Designing a minibinder against a GreA/GreB C-terminal domain protein

A phenylalanine projects from a helix of the target, a GreA/GreB C-terminal domain-containing transcription elongation factor protein from Microvirga. Its ring lies against the sheet of a 74-residue minibinder. Every structure and every effect on binding described here is computed, not measured.

Target sequence: MIKQESLPPVTISTSDYDRLAFLASFGLNSQQDRPAAAMLANELIRATIVTPRAIPSSVATMHSRLEFRDDVTWDVRRATLVYPDEDDGEGDSVSVLSPEGAALIGLREGQSITWRTPKGWRSLTLLRVLYQPHGRFVEPWRELS

Starting binder: GPDLKVFDETRPDSDDERTVIRTVELNGFTMTYRFTLRRENGRWKIRMEDPLDDGEPTPDESRQILRALLAQAQ

Structure prediction before any mutation:
């Protein structure tokens, strides 16, 4: 048997993990969301979990601004990785409860992930993390002043 | 291994909005989660608000819950 290509590492901060796990757990009972939720759940199960201070700046986190490429169509897209209720469908965001969002969370710049869909294989590559809220800019909301 | 049980109670708030209360029993502890579902463009979306939980599972508990749910979904 040919050894399967290993999956890329996934690194998720403690600040994101609990809410992602709740989302995945709920989406698994939704027929509509189950494929993306299963994908997200599998990533969460295998993820390395670190504190926000320890997460590399090159890793996609929730609310990161990302540049990524569809490796089948060669299209490059920029989007903010968001929770489903923050995705207004305008194309400037990508929901973590979508195949693309589930593939991106915890991925590092230059890493690719490949998955199977009913219409064939999909693959995307994270090109750049343009902004990461956990890095140096850790306080998007400030004390009330 | 751990004794995991999951129960969902769905309350239709409107034609386009539902509340699901999930109760998870894990190793004698009970955890309750609330999810809001909203229909948008013919699709149900999970509407995330701040969690309304009695407590939060640890990462290891979350992994156990996810593994059990994945197994049940098959």

The binder's V20, F35, L37 and I46 gather around this ring, the target's F26, while its Y33 and F35 meet the target's F22. The binder's helix lies along a neighbouring surface that includes the target's A21, L28, A41 and I45. This design is the initial running best. All changes are made to the binder, each time starting from the running best.

The first design combines L37A and R67F. L37 rests on the target's F26, and R67 on its I45. The predicted consequence is weakened binding. F67 still meets I45, but A37 has no lasting contact, so reduced cover for F26 may be the cost. Neither change is kept.

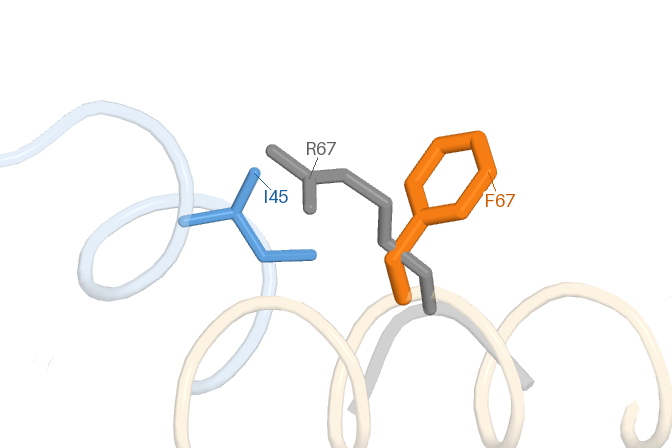
R67F beside the target's I45, with the old side chain gray, the new one orange and target residues blue. Each close-up shows one of several predicted models, with close polar atoms joined by dashes; only those that persist from model to model count as bonds in the text.

S62Y replaces a serine that only grazes the target's Y17 and A21. Predicted affinity holds steady. The tyrosine lies against the target's D18, A21 and F22, while the binder's K45 loses its hydrogen bond to the backbone of the target's D87. Gain and loss may cancel, and the running best stands.

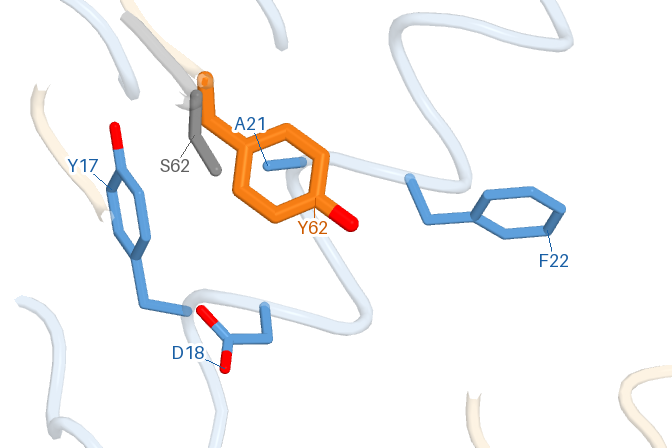
S62Y with the target's Y17, D18, A21 and F22.

The next variant carries R22Q and S62I. R22 touches the target's F26 and hydrogen-bonds to the backbone of its S25; S62 makes only its glancing contacts. Predicted affinity increases. Q22 stays on F26 without that bond, I62 packs against the target's Y17, D18 and A21, and the binder's M31 reaches the target's F22. Isoleucine plausibly suits this largely nonpolar patch, though neither change is isolated. This becomes the running best.

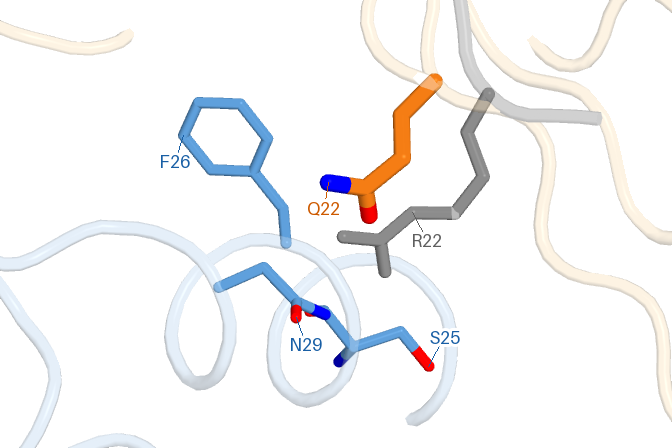
R22Q with the target's S25, F26 and N29.

R63K alters an arginine that lies on the target's I45 and hydrogen-bonds to the backbone at I45 and A47. The result is preserved binding in the prediction. Lysine makes the same contacts, probably because it too offers backbone carbonyls a positively charged donor on a long stem. The running best keeps R63.

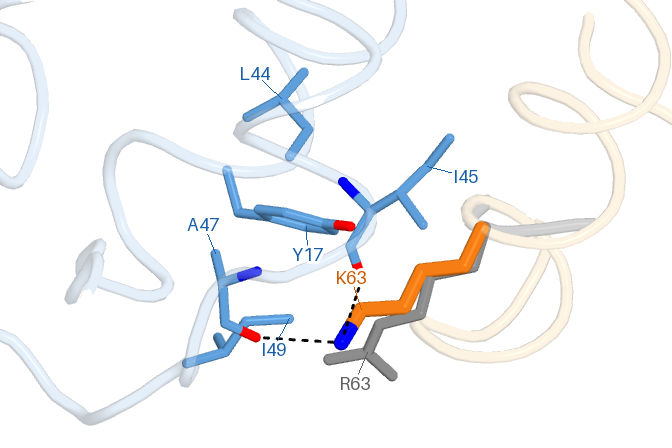
R63K with the target's Y17, L44, I45, A47 and I49.

Through Q22V, the binder exchanges a glutamine that rests on the target's F26, and its predicted affinity falls. The binder shifts: V22 meets the target's F22, and new contacts form with the target's W141 and E143, while the binder's V20, F35 and L37 all leave F26. A short, branched side chain here seems unable to support the original arrangement. Q22 stays.

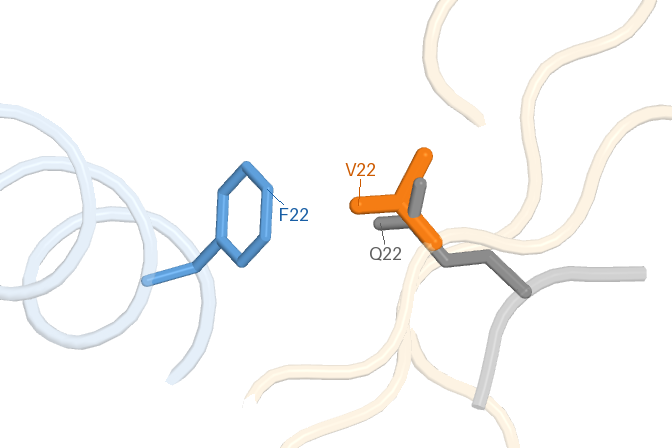
Q22V with the target's F22, the old binder laid onto the new pose.

Variant K45L replaces the lysine that hydrogen-bonds to the backbone of the target's D87. Its predicted affinity matches the running best. Leucine finds no stable contact, which suggests that the bond contributes little, as is common for bonds exposed to water. The change is not retained.

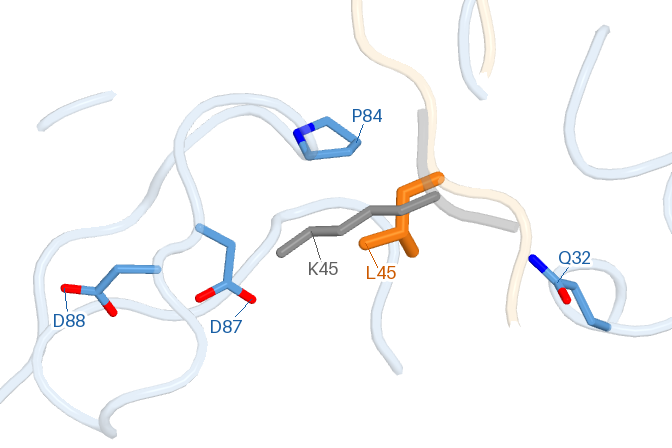
K45L with the target's Q32, P84, D87 and D88.

I46P changes a strand residue that touches the target's F26 and P84 and shares a backbone hydrogen bond with its D85. The predicted consequence is strengthened binding. Proline, which has no backbone NH, keeps both packing contacts without the bond, and the binder's R43 gains a salt bridge to the target's D33. The rigid ring may hold the strand in a shape that favors this pairing. P46 joins the running best.

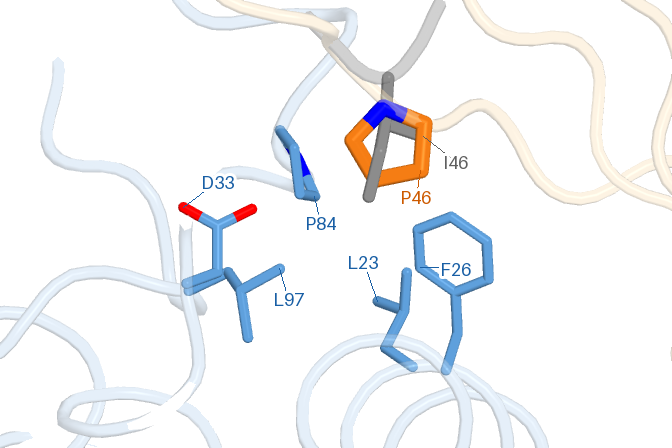
I46P with the target's L23, F26, D33, P84 and L97.

Y33M and L66F come together. Y33 lies on the target's F22, and L66 on its A41, L44 and I45. Predicted affinity falls steeply. M33 still touches F22, and F66 adds the target's A21 and A24, but the binder's M48, I62 and L70 lose their contacts with the target's F22, A21 and L28, respectively. The larger ring may wedge the surfaces apart, although Y33M could share the blame. Both are discarded.

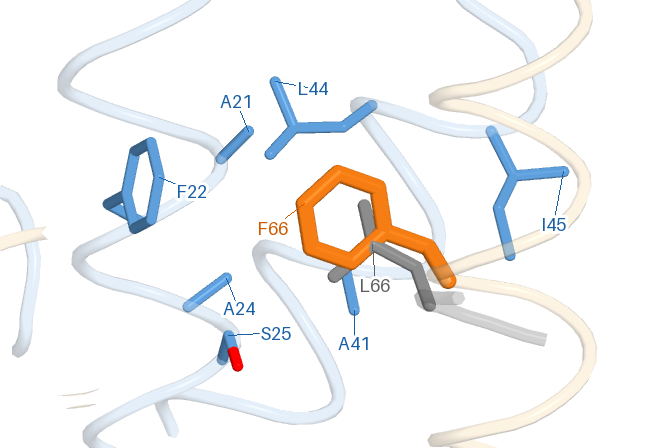
L66F with the target's A21, F22, A24, S25, A41, L44 and I45.

Another variant pairs R47M with R63A. R47 rests against the target's D85, and R63 bonds to the target's backbone at I45 and A47. Predicted affinity is greatly decreased. M47 still meets D85 and A63 still meets I45, but the hydrogen bonds are gone. Their loss is a likely cause, as is the removal of positive charge beside an aspartate. Both arginines stay.

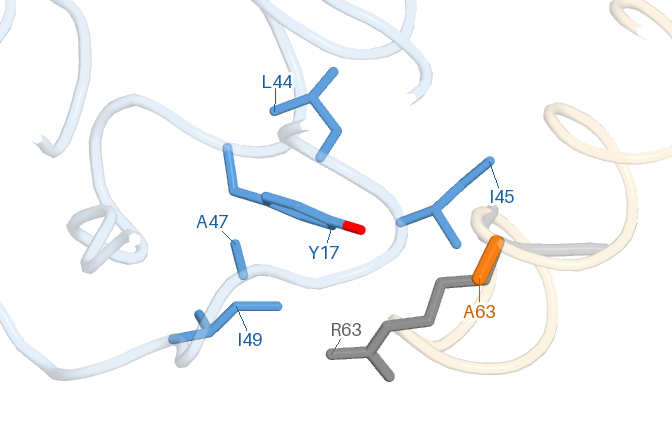
R63A with the target's Y17, L44, I45, A47 and I49.

Q22D and M31G alter a glutamine that now hydrogen-bonds to the target's S25 and a methionine on the target's F22. Together they weaken predicted binding. D22 only brushes the target's F26, G31 has no lasting contact, and the binder's F35 also loses the target's F22. Shortening both side chains probably leaves too little against this helix, and the running best is unchanged.

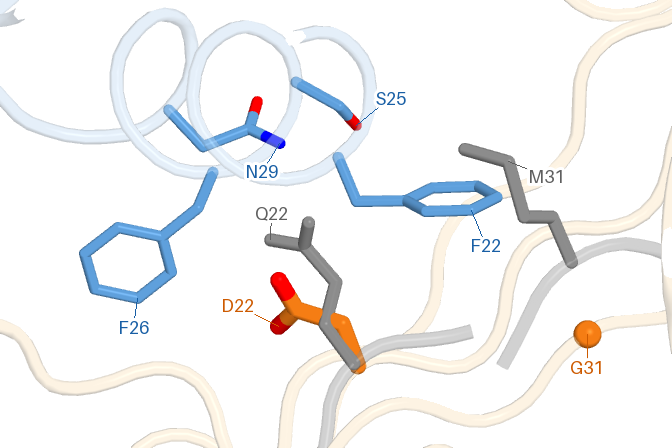
Q22D and M31G with the target's F22, S25, F26 and N29.

With M48E and A73K, the binder changes a methionine lying on the target's R19 and F22 and an alanine just within reach of its L28 and R34. Predicted affinity drops. E48 hardly meets R19, and K73 hardly meets R34. Glutamate seems a poor substitute for nonpolar packing, even near an arginine, and lysine may be repelled by R34. Neither is carried forward.

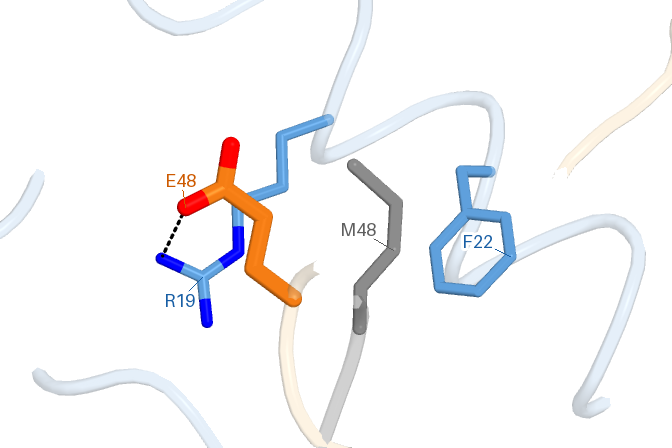
M48E with the target's R19 and F22.

The following variant has E17V, M48L and P51M. Of the old residues, only M48 holds steady contacts, with the target's R19 and F22. Predicted affinity increases over the running best. L48 keeps both contacts, M51 skims the target's D18, and V17 remains away from the target. The binder's P46 gains the target's F22 as M31 loses it. These small shifts do not clearly explain the result, but all three changes enter the running best.

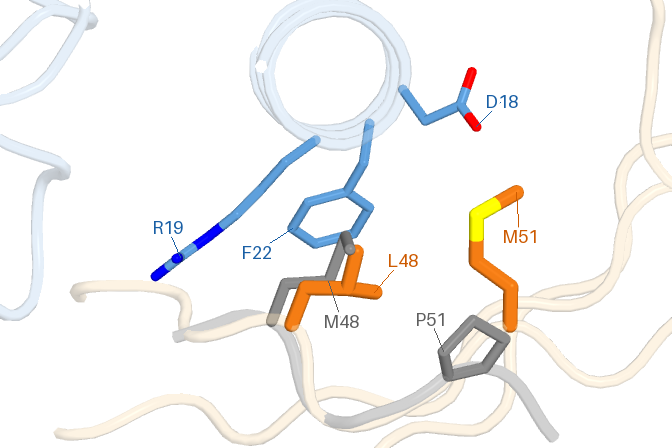
M48L and P51M with the target's D18, R19 and F22.

R43P and L48F replace the arginine paired with the target's D33 and the leucine on its R19 and F22. The predicted consequence is weaker binding. F48 keeps the leucine's partners, but P43 merely rests on the target's Q32, and the binder's W44 loses its backbone hydrogen bond to Q32. Losing these polar links is the more visible explanation, though the bulkier F48 may contribute. The pair is dropped.

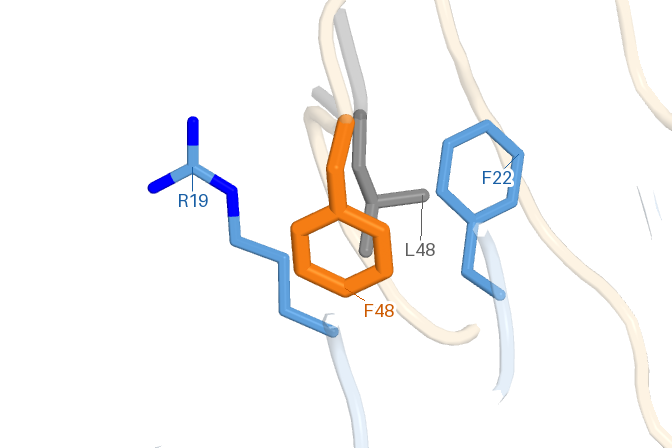
L48F with the target's R19 and F22.

Next come Q22A, R63M and A73Q. Q22 now lightly touches the target's S25 and N29, R63 bonds to the backbone of its I45, and A73 grazes its L28 and R34. Predicted affinity falls sharply. Q73 hydrogen-bonds to both neighbours, but A22 has no steady contact and M63 lies on I45 without bonding. The binder's W44 also loses its bond to the target's Q32. As with R63A, the missing donor at position 63 is a suspect, though other changes accompany it both times. None is kept.

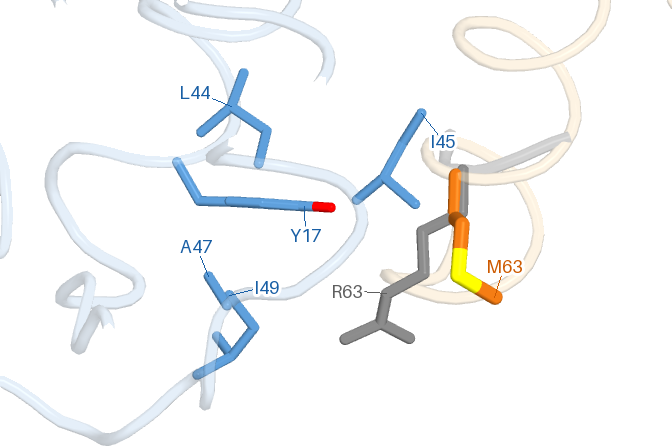
R63M with the target's Y17, L44, I45, A47 and I49.

A further variant combines Q22N, V24R and L69T. Q22 and V24 both skirt the target's S25, while L69 lies on S25 and the target's L28. Predicted affinity decreases. R24 packs against S25, but T69 retains only L28 and N22 has no lasting contact. The two shorter side chains may give up more than arginine supplies. The running best stands.

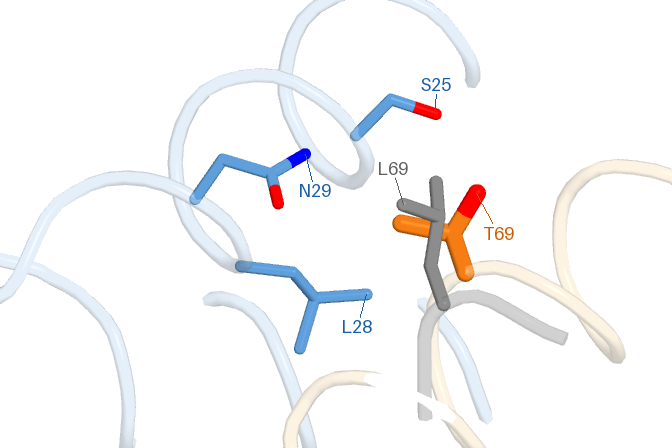
L69T with the target's S25, L28 and N29.

L48R and L70M replace one leucine on the target's R19 and F22 and another on its L28, A38 and A41. The outcome is much weaker predicted binding. M70 keeps the same partners, whereas R48 loses steady contact. Arginine probably both forfeits the packing on F22 and is repelled by R19, although L70M is not tested alone. Both leucines stay.

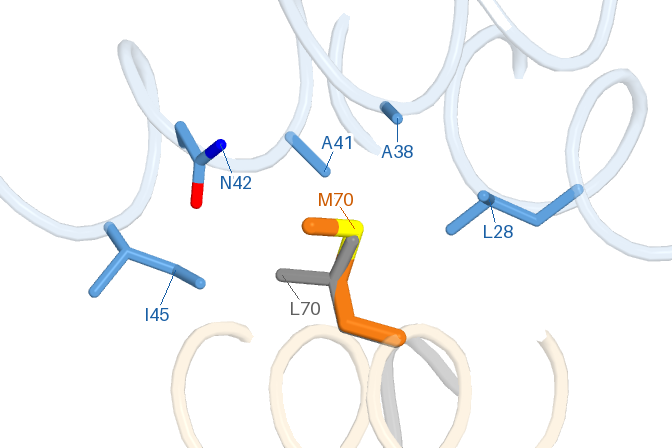
L70M with the target's L28, A38, A41, N42 and I45.

Through D8I and Y33G, the binder changes an aspartate without steady target contact and the tyrosine on the target's F22. Its predicted affinity rises. I8 just reaches the target's N29, and G33 scarcely touches F22. However, the binder's V20 and Q22 now pack on the target's F26, and Q22 hydrogen-bonds to the backbone of its S25. Removing the ring may let the sheet settle closer, though D8I could also matter. This becomes the running best.

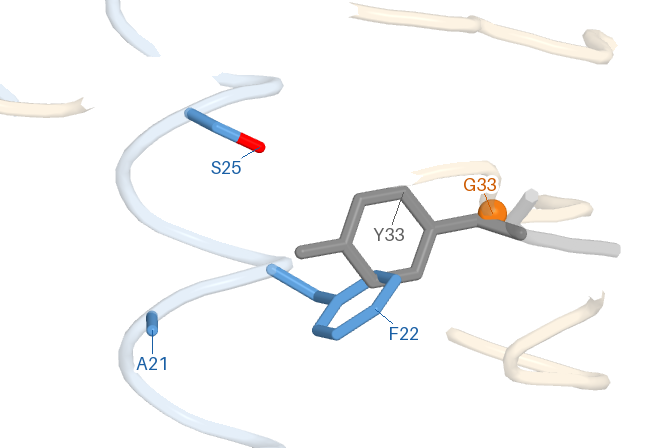
Y33G with the target's A21, F22 and S25.

The variant with N41G and R63K alters a loop asparagine that has no steady target contact and the arginine bonded to the backbone of the target's I45. Predicted affinity is level with the running best. G41 stays clear of the target, and K63 bonds to the target's backbone at I45 and A47. Lysine again appears an adequate donor, but neither change is adopted.

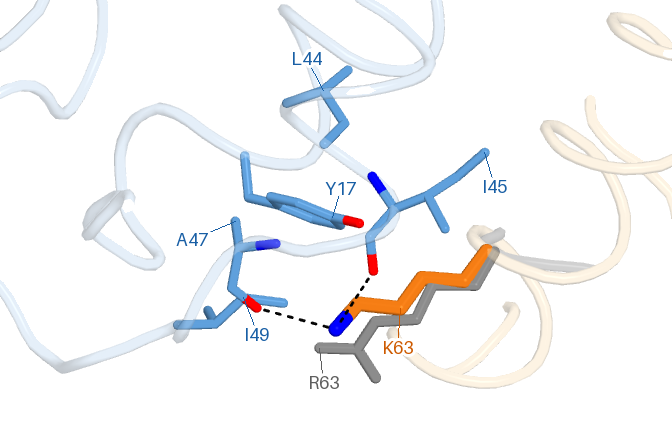
R63K with the target's Y17, L44, I45, A47 and I49.

V6Y, G33Y and P59F enlarge residues that respectively graze the target's N29, graze its F22 and rest on its I49. The predicted consequence is weakened binding. Y6 and Y33 pack against N29 and F22, and F59 spans the target's T14, Y17 and I49. Yet the binder's V20 and Q22 leave the target's F26, and the bond to its S25 disappears. This reversal fits the idea that Y33 holds the sheet away, without isolating it. The changes are discarded.

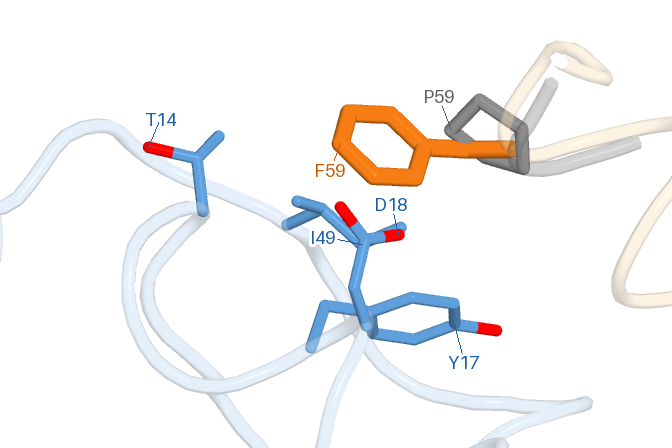
P59F with the target's T14, Y17, D18 and I49.

The best design overall carries D8I, E17V, R22Q, Y33G, I46P, M48L, P51M and S62I. It is predicted to bind far better than the starting design, and its modelled interface is confident.

Final binder: GPDLKVFIETRPDSDDVRTVIQTVELNGFTMTGRFTLRRENGRWKPRLEDMLDDGEPTPDEIRQILRALLAQAQ

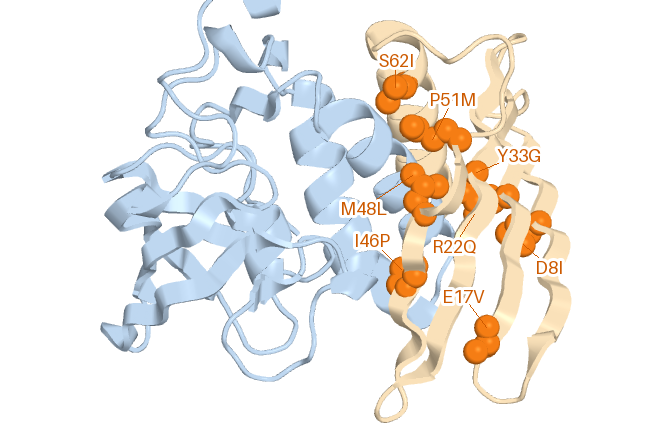
The final complex, with the target pale blue, the binder pale orange and side chains that differ from the start as orange spheres.

The predictions favor close nonpolar packing around the target's two phenylalanines. The binder's V20, F35, L37 and P46 surround the target's F26, while its M31, F35, L48 and M51 meet the target's F22. Binder position 48 does best with a medium-sized nonpolar side chain, position 22 with glutamine, and position 33 apparently with glycine. Along the binder's helix, I62, L66, L69 and L70 supply aliphatic cover from the target's Y17 and A21 to its L28, A41 and I45. The favored polar features are arginine or lysine at binder position 63, bonded to the target's backbone at I45, and the links from the binder's R43 and W44 to the target's D33 and Q32.

The predictions argue against a charge at binder position 48, a side chain that cannot donate a hydrogen bond at 63, shorter residues at 22, proline at 43 and a bulky ring at 66, although most of these were tried alongside other changes. Additional contacts appear to be of little use when they come at the expense of the packing around the target's F26.